# Reading a nanobody interface against PilT

The starting design is a nanobody (VHH) that rests all three of its CDR loops on a largely helical face of the bacterial protein PilT. All structures here are model-generated, and the binding effects are predictions from scoring those interfaces, not measurements.

Target sequence: MIQSNRFVVDTNIFISQLLLPSSLPGKAFQKALSSGIPLVSEEVLYELADVLGRKKFDPYLSLEERQEFLRQLSSIVEVVQNVVSLKACRDPKDDKFLSLAISGRAEFVLTGDRDLLILDPFKDIRIFSCSRYLEK

Starting nanobody: QVQLVESGGGLVQPGGSLRLSCAASGSGFFIIIIGWYRQAPGEQRESVASMLLNVFENYADSVKGRFTISRDNAKNTVALQMNSLKPEDTAVYYCHAVVHRRRQLQDYWGQGTQVTVSS

In silico complex, binder last:
């Protein structure tokens, strides 16, 4: 029986994988993906698409490159439906990652956000920085 | 299962307008891409317009500036506003969706609606 690790990353880690795959966040994502299944929710996917649609990326990535990333990502993630909202973070914008992690039965969350990191462990869910995750 | 149902086709004079609508129904799915293809007799089905994750719109060169895709997330519908119609726009128009369902991407097609542009 093969156990796949279920995990969540924040939006900036997805962006780092696209723009800077050799960065700490890019490497952490690649390591997690090699042994696990990335989870997303409707809200997380729409946020990522909205961020990638912003004009600030025009000098670095064509619209086609950004769309191809989203198509490829959509083929490898599990979309968790019926996510139960919870309120745990100092910044409520970050609650969606914990809501997703709980509803999707994630083992861990990867983030650089201190407001999320201080909540580790959250119930049975670990919350790692990218550097700490890479040391494992 | 997911069902796609088109409406809004018909007969129109050159220069006229039509609005197509597509409603998606079912449970346990999340739409990644939704849009429109068309097929004229003796031709291959071609993409007309599509929308990725409600943000990125794509159009065939032949329809840019004349057609507009829009989505109503609350009703799970997509529309195609077709202005300045030409005889070469005559085709069966199909709604198409790429959905995420249980860890897999799946394609669904509507039954098609006829658009005829003729004087």
């Amino acid at each position: 029986m093969i156990q796949s690790n279920r995990f969540v990353v924040d939006t900036n880690i997805f962006i780092s994988q696209l723009l800077l795959p050799s960065s700490l966040p890019g490497k952490a994502f690649q390591k997690a993906l090699s042994s696990g299944i990335p989870l997303v929710s409707e809200e997380v996917l729409y946020e990522l698409a909205d961020v990638l649609g912003r004009k600030k990326f025009d000098p670095y990535l064509s619209l086609e490159e950004r769309q191809e990333f989203l198509r490829q990502l959509s083929s490898i993630v599990e979309v968790v439906q019926n996510v139960v909202s919870l309120k745990a973070c100092r910044d409520p914008k970050d609650d969606k990652f914990l809501s997703l992690a709980i509803s999707g039965r994630a083992e861990f969350v990867l983030t650089g956000d201190r407001d999320l990191l201080i909540l580790d462990p959250f119930k049975d869910i670990r919350i790692f920085s990218c550097s700490r995750y890479l040391e494992k | 299962q997911v069902q796609l149902v088109e409406s809004g086709g018909g007969l129109v004079q050159p220069g006229g307008s039509l609005r197509l609508s597509c409603a998606a129904s079912g449970s346990g799915f999340f739409i990644i891409i939704i849009g429109w293809y068309r097929q004229a007799p003796g031709e291959q089905r071609e993409s007309v317009a599509s929308m990725l994750l409600n943000v990125f719109e794509n159009y065939a060169d032949s329809v840019k500036g004349r057609f507009t895709i829009s989505r109503d997330n609350a009703k799970n519908t997509v529309a195609l506003q077709m202005n300045s119609l030409k005889p070469e726009d005559t085709a069966v128009y199909y709604c198409h969706a790429v959905v995420h369902r249980r860890r897999q991407l799946q394609d669904y097609w509507g039954q098609g609606t006829q658009v005829t542009v003729s004087s």

Numbering runs sequentially along each chain and follows no antibody scheme.

In CDR1, the binder's Phe30 lies against target Glu42, Leu45, Tyr46 and Val79. CDR2 covers the helical surface from target Tyr46 to Leu70, with binder Phe56 reaching the most residues. CDR3 meets target Ser74, Ser75 and the loop from Val77 to Val79. Each round makes one substitution in the current lead, the best design so far.

## V55N

What happens when the binder's Val55, in CDR2, becomes asparagine? Computed binding goes down, so valine stays.

Both side chains rest on target Ala49. The hydrogen bond to target Tyr46 passes from binder Asn54 to framework residue Asn73. A polar amide may be a poorer partner than valine for alanine's methyl group.

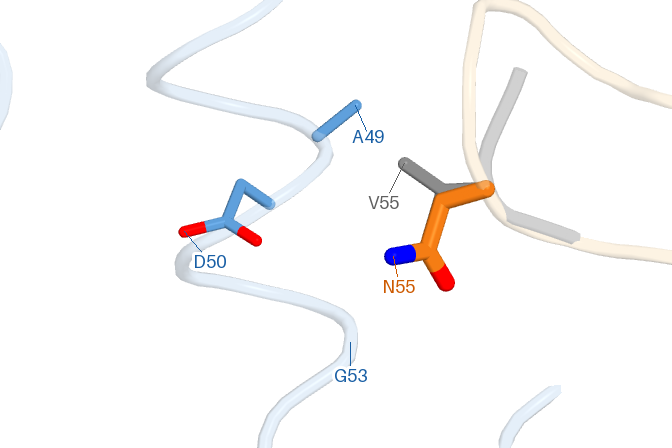
V55N beside target Ala49, Asp50 and Gly53, with the old side chain in gray, the new one in orange and target residues in blue. Throughout, dashed lines are the polar contacts of just the one model drawn; the discussion ignores those that don't recur across predictions.

## L52P

How does proline fare in place of the binder's Leu52, in CDR2? The predicted effect is neutral, and the current lead stands.

Proline keeps leucine's contacts with target Gln67 and Leu70. Nearby, binder Ile33 and Ser50 pick up target Gln67, and binder Val55 reaches target Asp50. Meanwhile binder Phe30, Leu53 and Asn54 lose links to target Val79, Leu70 and Tyr46, respectively. These shifts may cancel out.

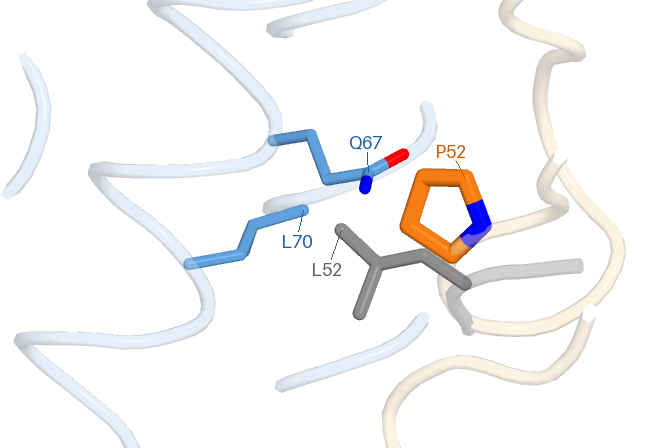
L52P with target Gln67 and Leu70.

## N58D

What does aspartate do at the binder's Asn58, in CDR2? It is predicted to diminish binding and is dropped.

Asparagine hydrogen-bonds to target Gln67, whereas aspartate finds no stable partner. Binder Asn54 also loses its bond to target Tyr46. Aspartate has a similar shape, but it is charged and cannot donate a hydrogen bond, which may matter here.

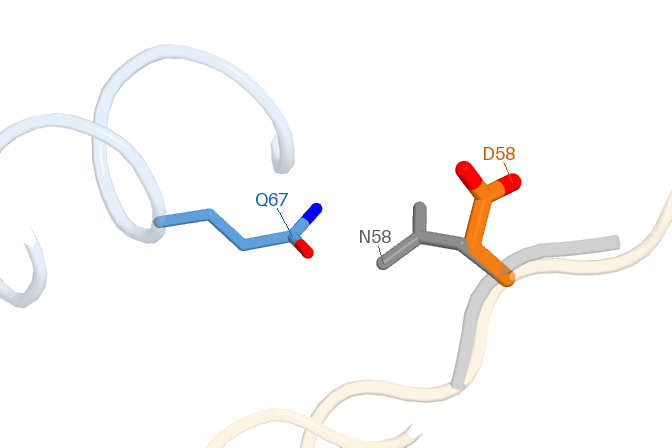
N58D with target Gln67.

## N58S

And if the binder's Asn58 becomes serine? Computed binding goes down, so the current lead keeps asparagine.

The hydrogen bond to target Gln67 gives way to a glancing contact. Serine can form such bonds, but its shorter side chain may not reach far enough.

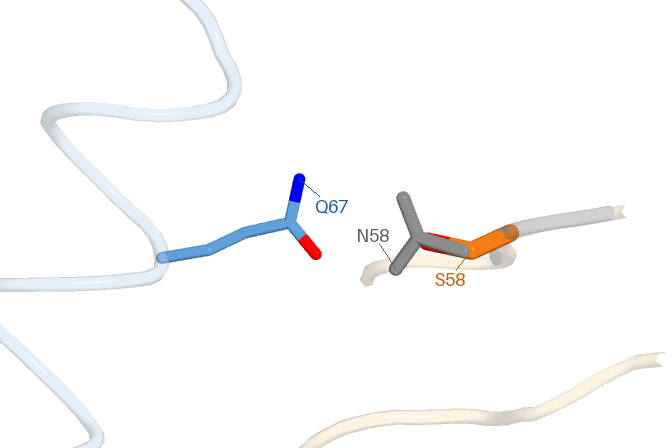
N58S with target Gln67.

## F30M

What follows from replacing the binder's Phe30, in CDR1, with methionine? The predicted effect is positive, and F30M joins the current lead.

Methionine touches the same target residues as phenylalanine: Glu42, Leu45, Tyr46 and Val79. The contacts alone therefore do not explain the gain. One possibility is that a flexible nonpolar chain fits this patch more closely than a rigid ring.

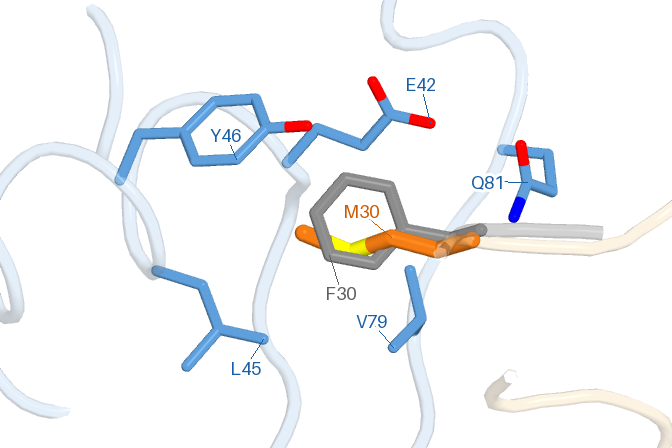
F30M among target Glu42, Leu45, Tyr46, Val79 and Gln81.

## I32N

How does the design respond to asparagine at the binder's Ile32, in CDR1? Computed binding holds roughly steady, and isoleucine remains.

Packing against target Ser74 becomes a hydrogen bond to it. Binder Ile31 and Arg102 gain backbone hydrogen bonds with target Tyr46 and Val79, respectively. However, binder His100 trades target Val77 and Glu78 for Ser74, and binder Ile33 leaves target Arg71. Target Ser74 seems to accept either a polar or a nonpolar neighbor.

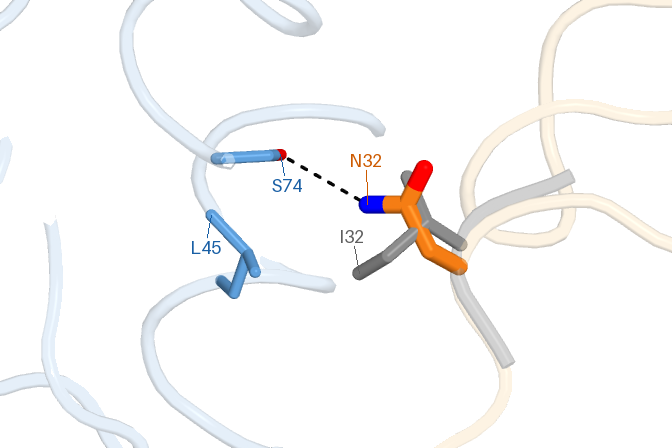
I32N with target Leu45 and Ser74.

## L52F

What about phenylalanine at the binder's Leu52? It is predicted to leave binding much the same and is not adopted.

The ring keeps target Gln67 and Leu70 and adds Arg71, but binder Ile33 loses its own contact with that arginine. One residue appears simply to take over from another.

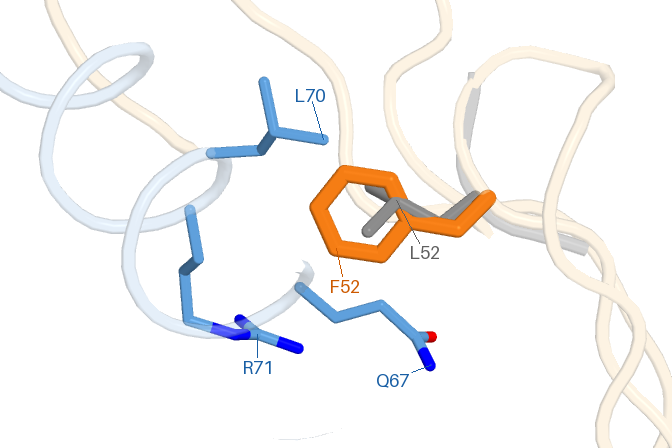
L52F with target Gln67, Leu70 and Arg71.

## F56M

What is the effect of methionine at the binder's Phe56, in CDR2? Computed binding goes down sharply, and phenylalanine stays.

In the current lead, the ring spans target Ala49, Leu52, Gly53, Leu63, Arg66, Gln67 and Leu70. Methionine gives up Ala49, Gly53 and Arg66. This broad, leucine-rich surface probably needs a wide, flat side chain to cover it. The same exchange that helps at binder position 30 is costly here.

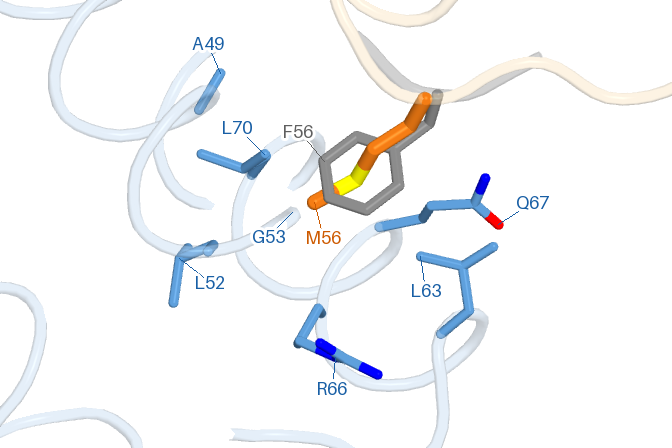
F56M among target Ala49, Leu52, Gly53, Leu63, Arg66, Gln67 and Leu70.

## H100N

How does asparagine compare with the binder's His100, in CDR3? The substitution is predicted to boost binding, so the current lead now carries F30M+H100N.

Histidine hydrogen-bonds to the backbone of target Val77 and lies against Glu78 and Val79. Asparagine lets go of Glu78, keeps the other two and adds a bond to the backbone of target Ser74. Its compact amide can donate to two carbonyl oxygens at once, a plausible source of the gain.

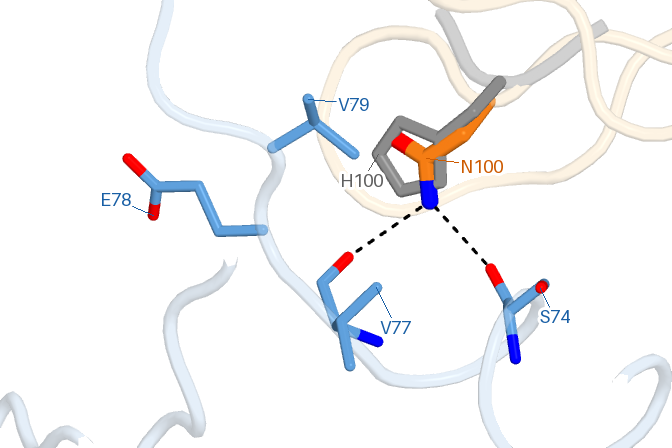
H100N with target Ser74, Val77, Glu78 and Val79.

## I32G

What happens when the binder's Ile32 becomes glycine? The predicted effect is strongly negative, and the current lead is kept.

Without a side chain, the position no longer holds target Ser74. Binder Leu53 also loses target Leu45, binder Phe56 loses target Arg66, and binder Asn100 loses its bond to target Val77. Since asparagine is tolerated here, the likely problem is lost bulk or a looser loop, with effects across the interface.

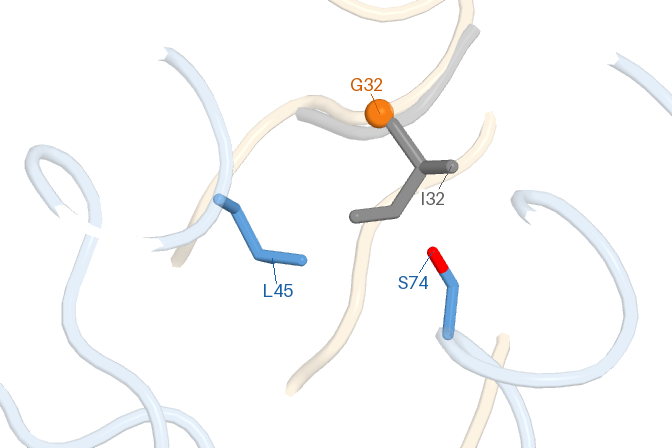
I32G with target Leu45 and Ser74.

## F29K

Where does lysine at the binder's Phe29, in CDR1, take the design? Computed binding hardly moves, so phenylalanine remains.

Either residue only grazes target Glu42 and Gln81, and lysine forms no salt bridge with the glutamate. Binder Arg103 gains target Val77, while binder Phe56 loses target Arg66. This side chain seems too peripheral to matter much.

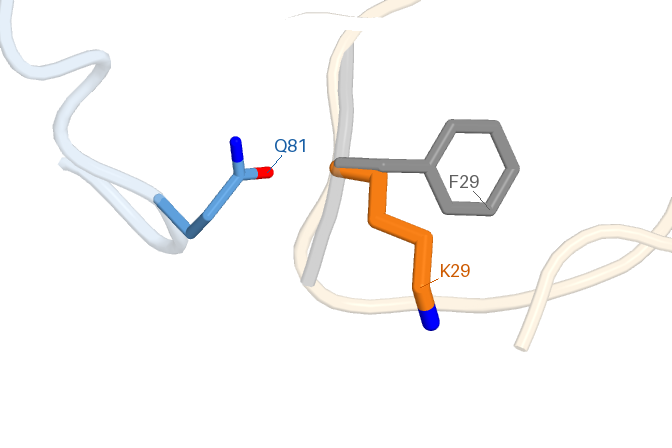
F29K with target Gln81.

## V55F

How does phenylalanine perform at the binder's Val55? It is predicted to diminish binding and is set aside.

Valine now touches target Ala49 and Asp50, and the ring adds Gly53. Binder Phe56 gains target Ala49 but loses Arg66, and the binder's framework Arg71 hydrogen-bonds to target Tyr46. The extra contacts do not account for the decline, though the ring may crowd a spot suited to something smaller.

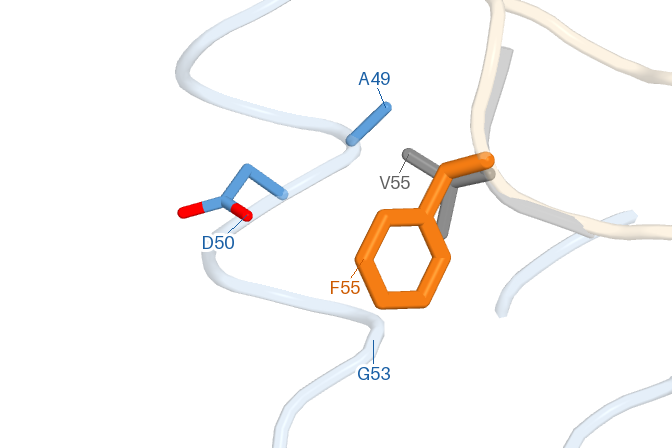
V55F with target Ala49, Asp50 and Gly53.

## I33E

What comes of glutamate at the binder's Ile33, in CDR1? The predicted effect is negligible, and the current lead is unchanged.

Isoleucine lies against target Arg71, while glutamate forms a salt bridge with it. The attraction may only repay the lost packing and the cost of pulling water away from both charges.

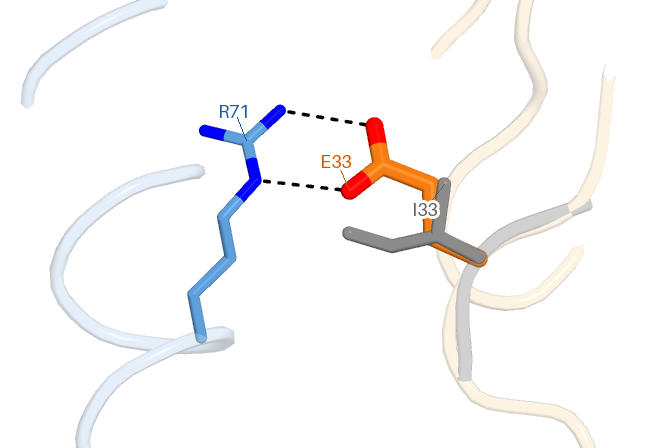
I33E with target Arg71.

## V55T

And threonine at the binder's Val55? Computed binding stays about level, so valine is retained.

Threonine still rests on target Ala49 and adds hydrogen bonds to the backbone of Ala49 and Asp50, while binder Phe56 loses target Arg66. Threonine shares valine's small, beta-branched shape, which asparagine and phenylalanine lack. Shape may thus matter more here than polarity.

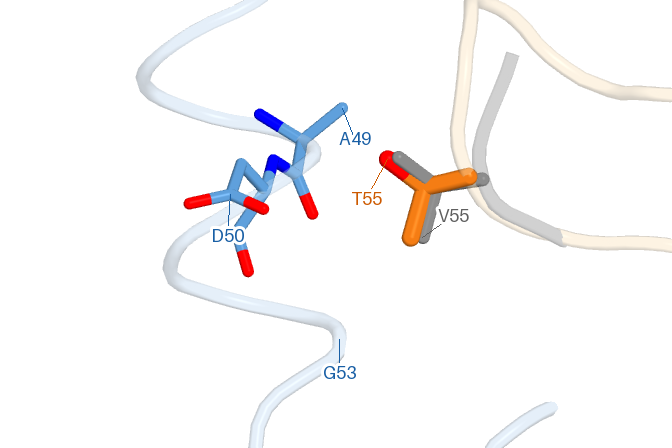
V55T with target Ala49, Asp50 and Gly53.

## N100F

What does phenylalanine do in place of the binder's Asn100? It is predicted to diminish binding severely, and asparagine stays.

Asparagine bonds to the backbone of target Ser74 and Val77 and touches Val79. With phenylalanine, the complex cannot be modelled reliably, so no new contacts can be described. The ring lacks the hydrogen-bond donors that both histidine and asparagine offer, and it may also be too bulky.

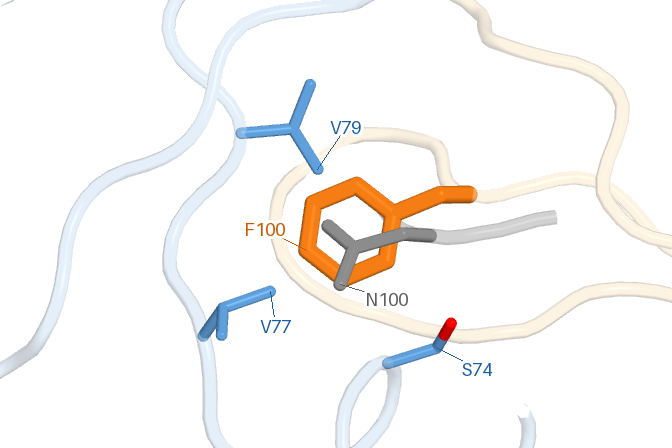
N100F with target Ser74, Val77 and Val79.

## N58H

How does histidine fare at the binder's Asn58? Computed binding is essentially unchanged, and the current lead stands.

The bond to target Gln67 disappears with no lasting replacement, and binder Phe56 loses target Arg66. Losing the Gln67 bond therefore cannot by itself explain the declines with aspartate and serine. The contacts leave open why histidine is tolerated.

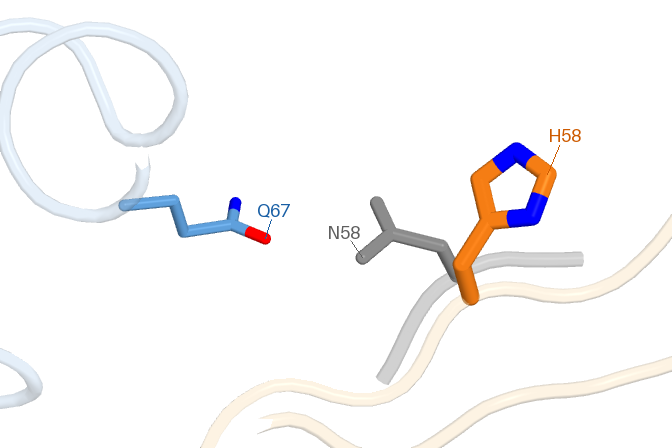
N58H with target Gln67.

## F56Y

What happens when the binder's Phe56 becomes tyrosine? The predicted effect is close to neutral, so phenylalanine is kept.

Tyrosine retains target Gly53, Leu63, Gln67 and Leu70 and gives up target Leu52 and Arg66. It also touches target Ala49 and hydrogen-bonds to the backbone of Ala49 and Gly53. Set beside methionine's result, this suggests that the aromatic ring is what counts.

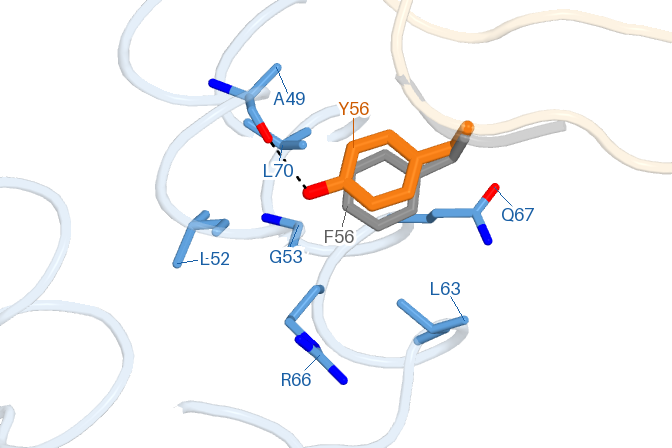
F56Y among target Ala49, Leu52, Gly53, Leu63, Arg66, Gln67 and Leu70.

## The resulting design

The best design overall carries F30M+H100N. Its computed binding is far above that of the start, and its interface is modelled with confidence.

Final nanobody: QVQLVESGGGLVQPGGSLRLSCAASGSGFMIIIIGWYRQAPGEQRESVASMLLNVFENYADSVKGRFTISRDNAKNTVALQMNSLKPEDTAVYYCHAVVNRRRQLQDYWGQGTQVTVSS

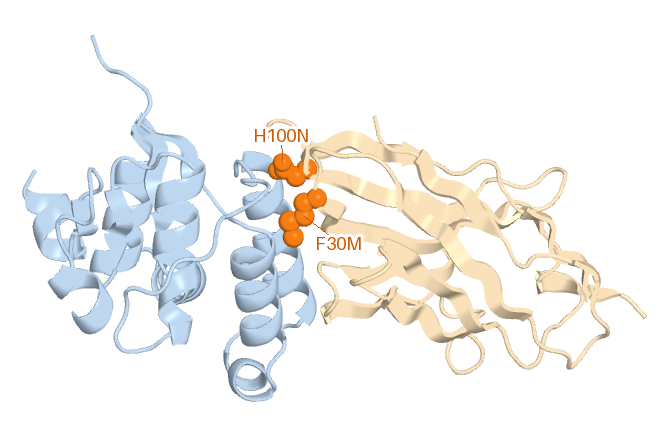
The whole final complex, with the target in pale blue, the binder in pale orange and the side chains that differ from the start as orange spheres.

## What PilT wants from a binder

The predictions favor an aromatic ring at binder position 56, over the surface around target Leu63 and Leu70. At position 100 they favor a compact hydrogen-bond donor, with asparagine bridging the backbone of target Ser74 and Val77. At position 30, methionine is preferred to phenylalanine against target Leu45, Tyr46 and Val79.

Among the supporting binder positions, 32 appears to need a side chain facing target Ser74, either isoleucine or asparagine. Position 55 suits a small, beta-branched residue beside target Ala49, and 58 accepts asparagine or histidine. Positions 29, 33 and 52 tolerate the substitutions tried. Binder Leu53, Asn54, Arg103 and Leu105 also contact the target, but their preferences are untested.

The largest predicted losses come from methionine at 56, glycine at 32 and phenylalanine at 100. The predictions also argue against asparagine or phenylalanine at 55 and aspartate or serine at 58. Throughout, a side chain that fits its site seems to count for more than an extra contact or salt bridge.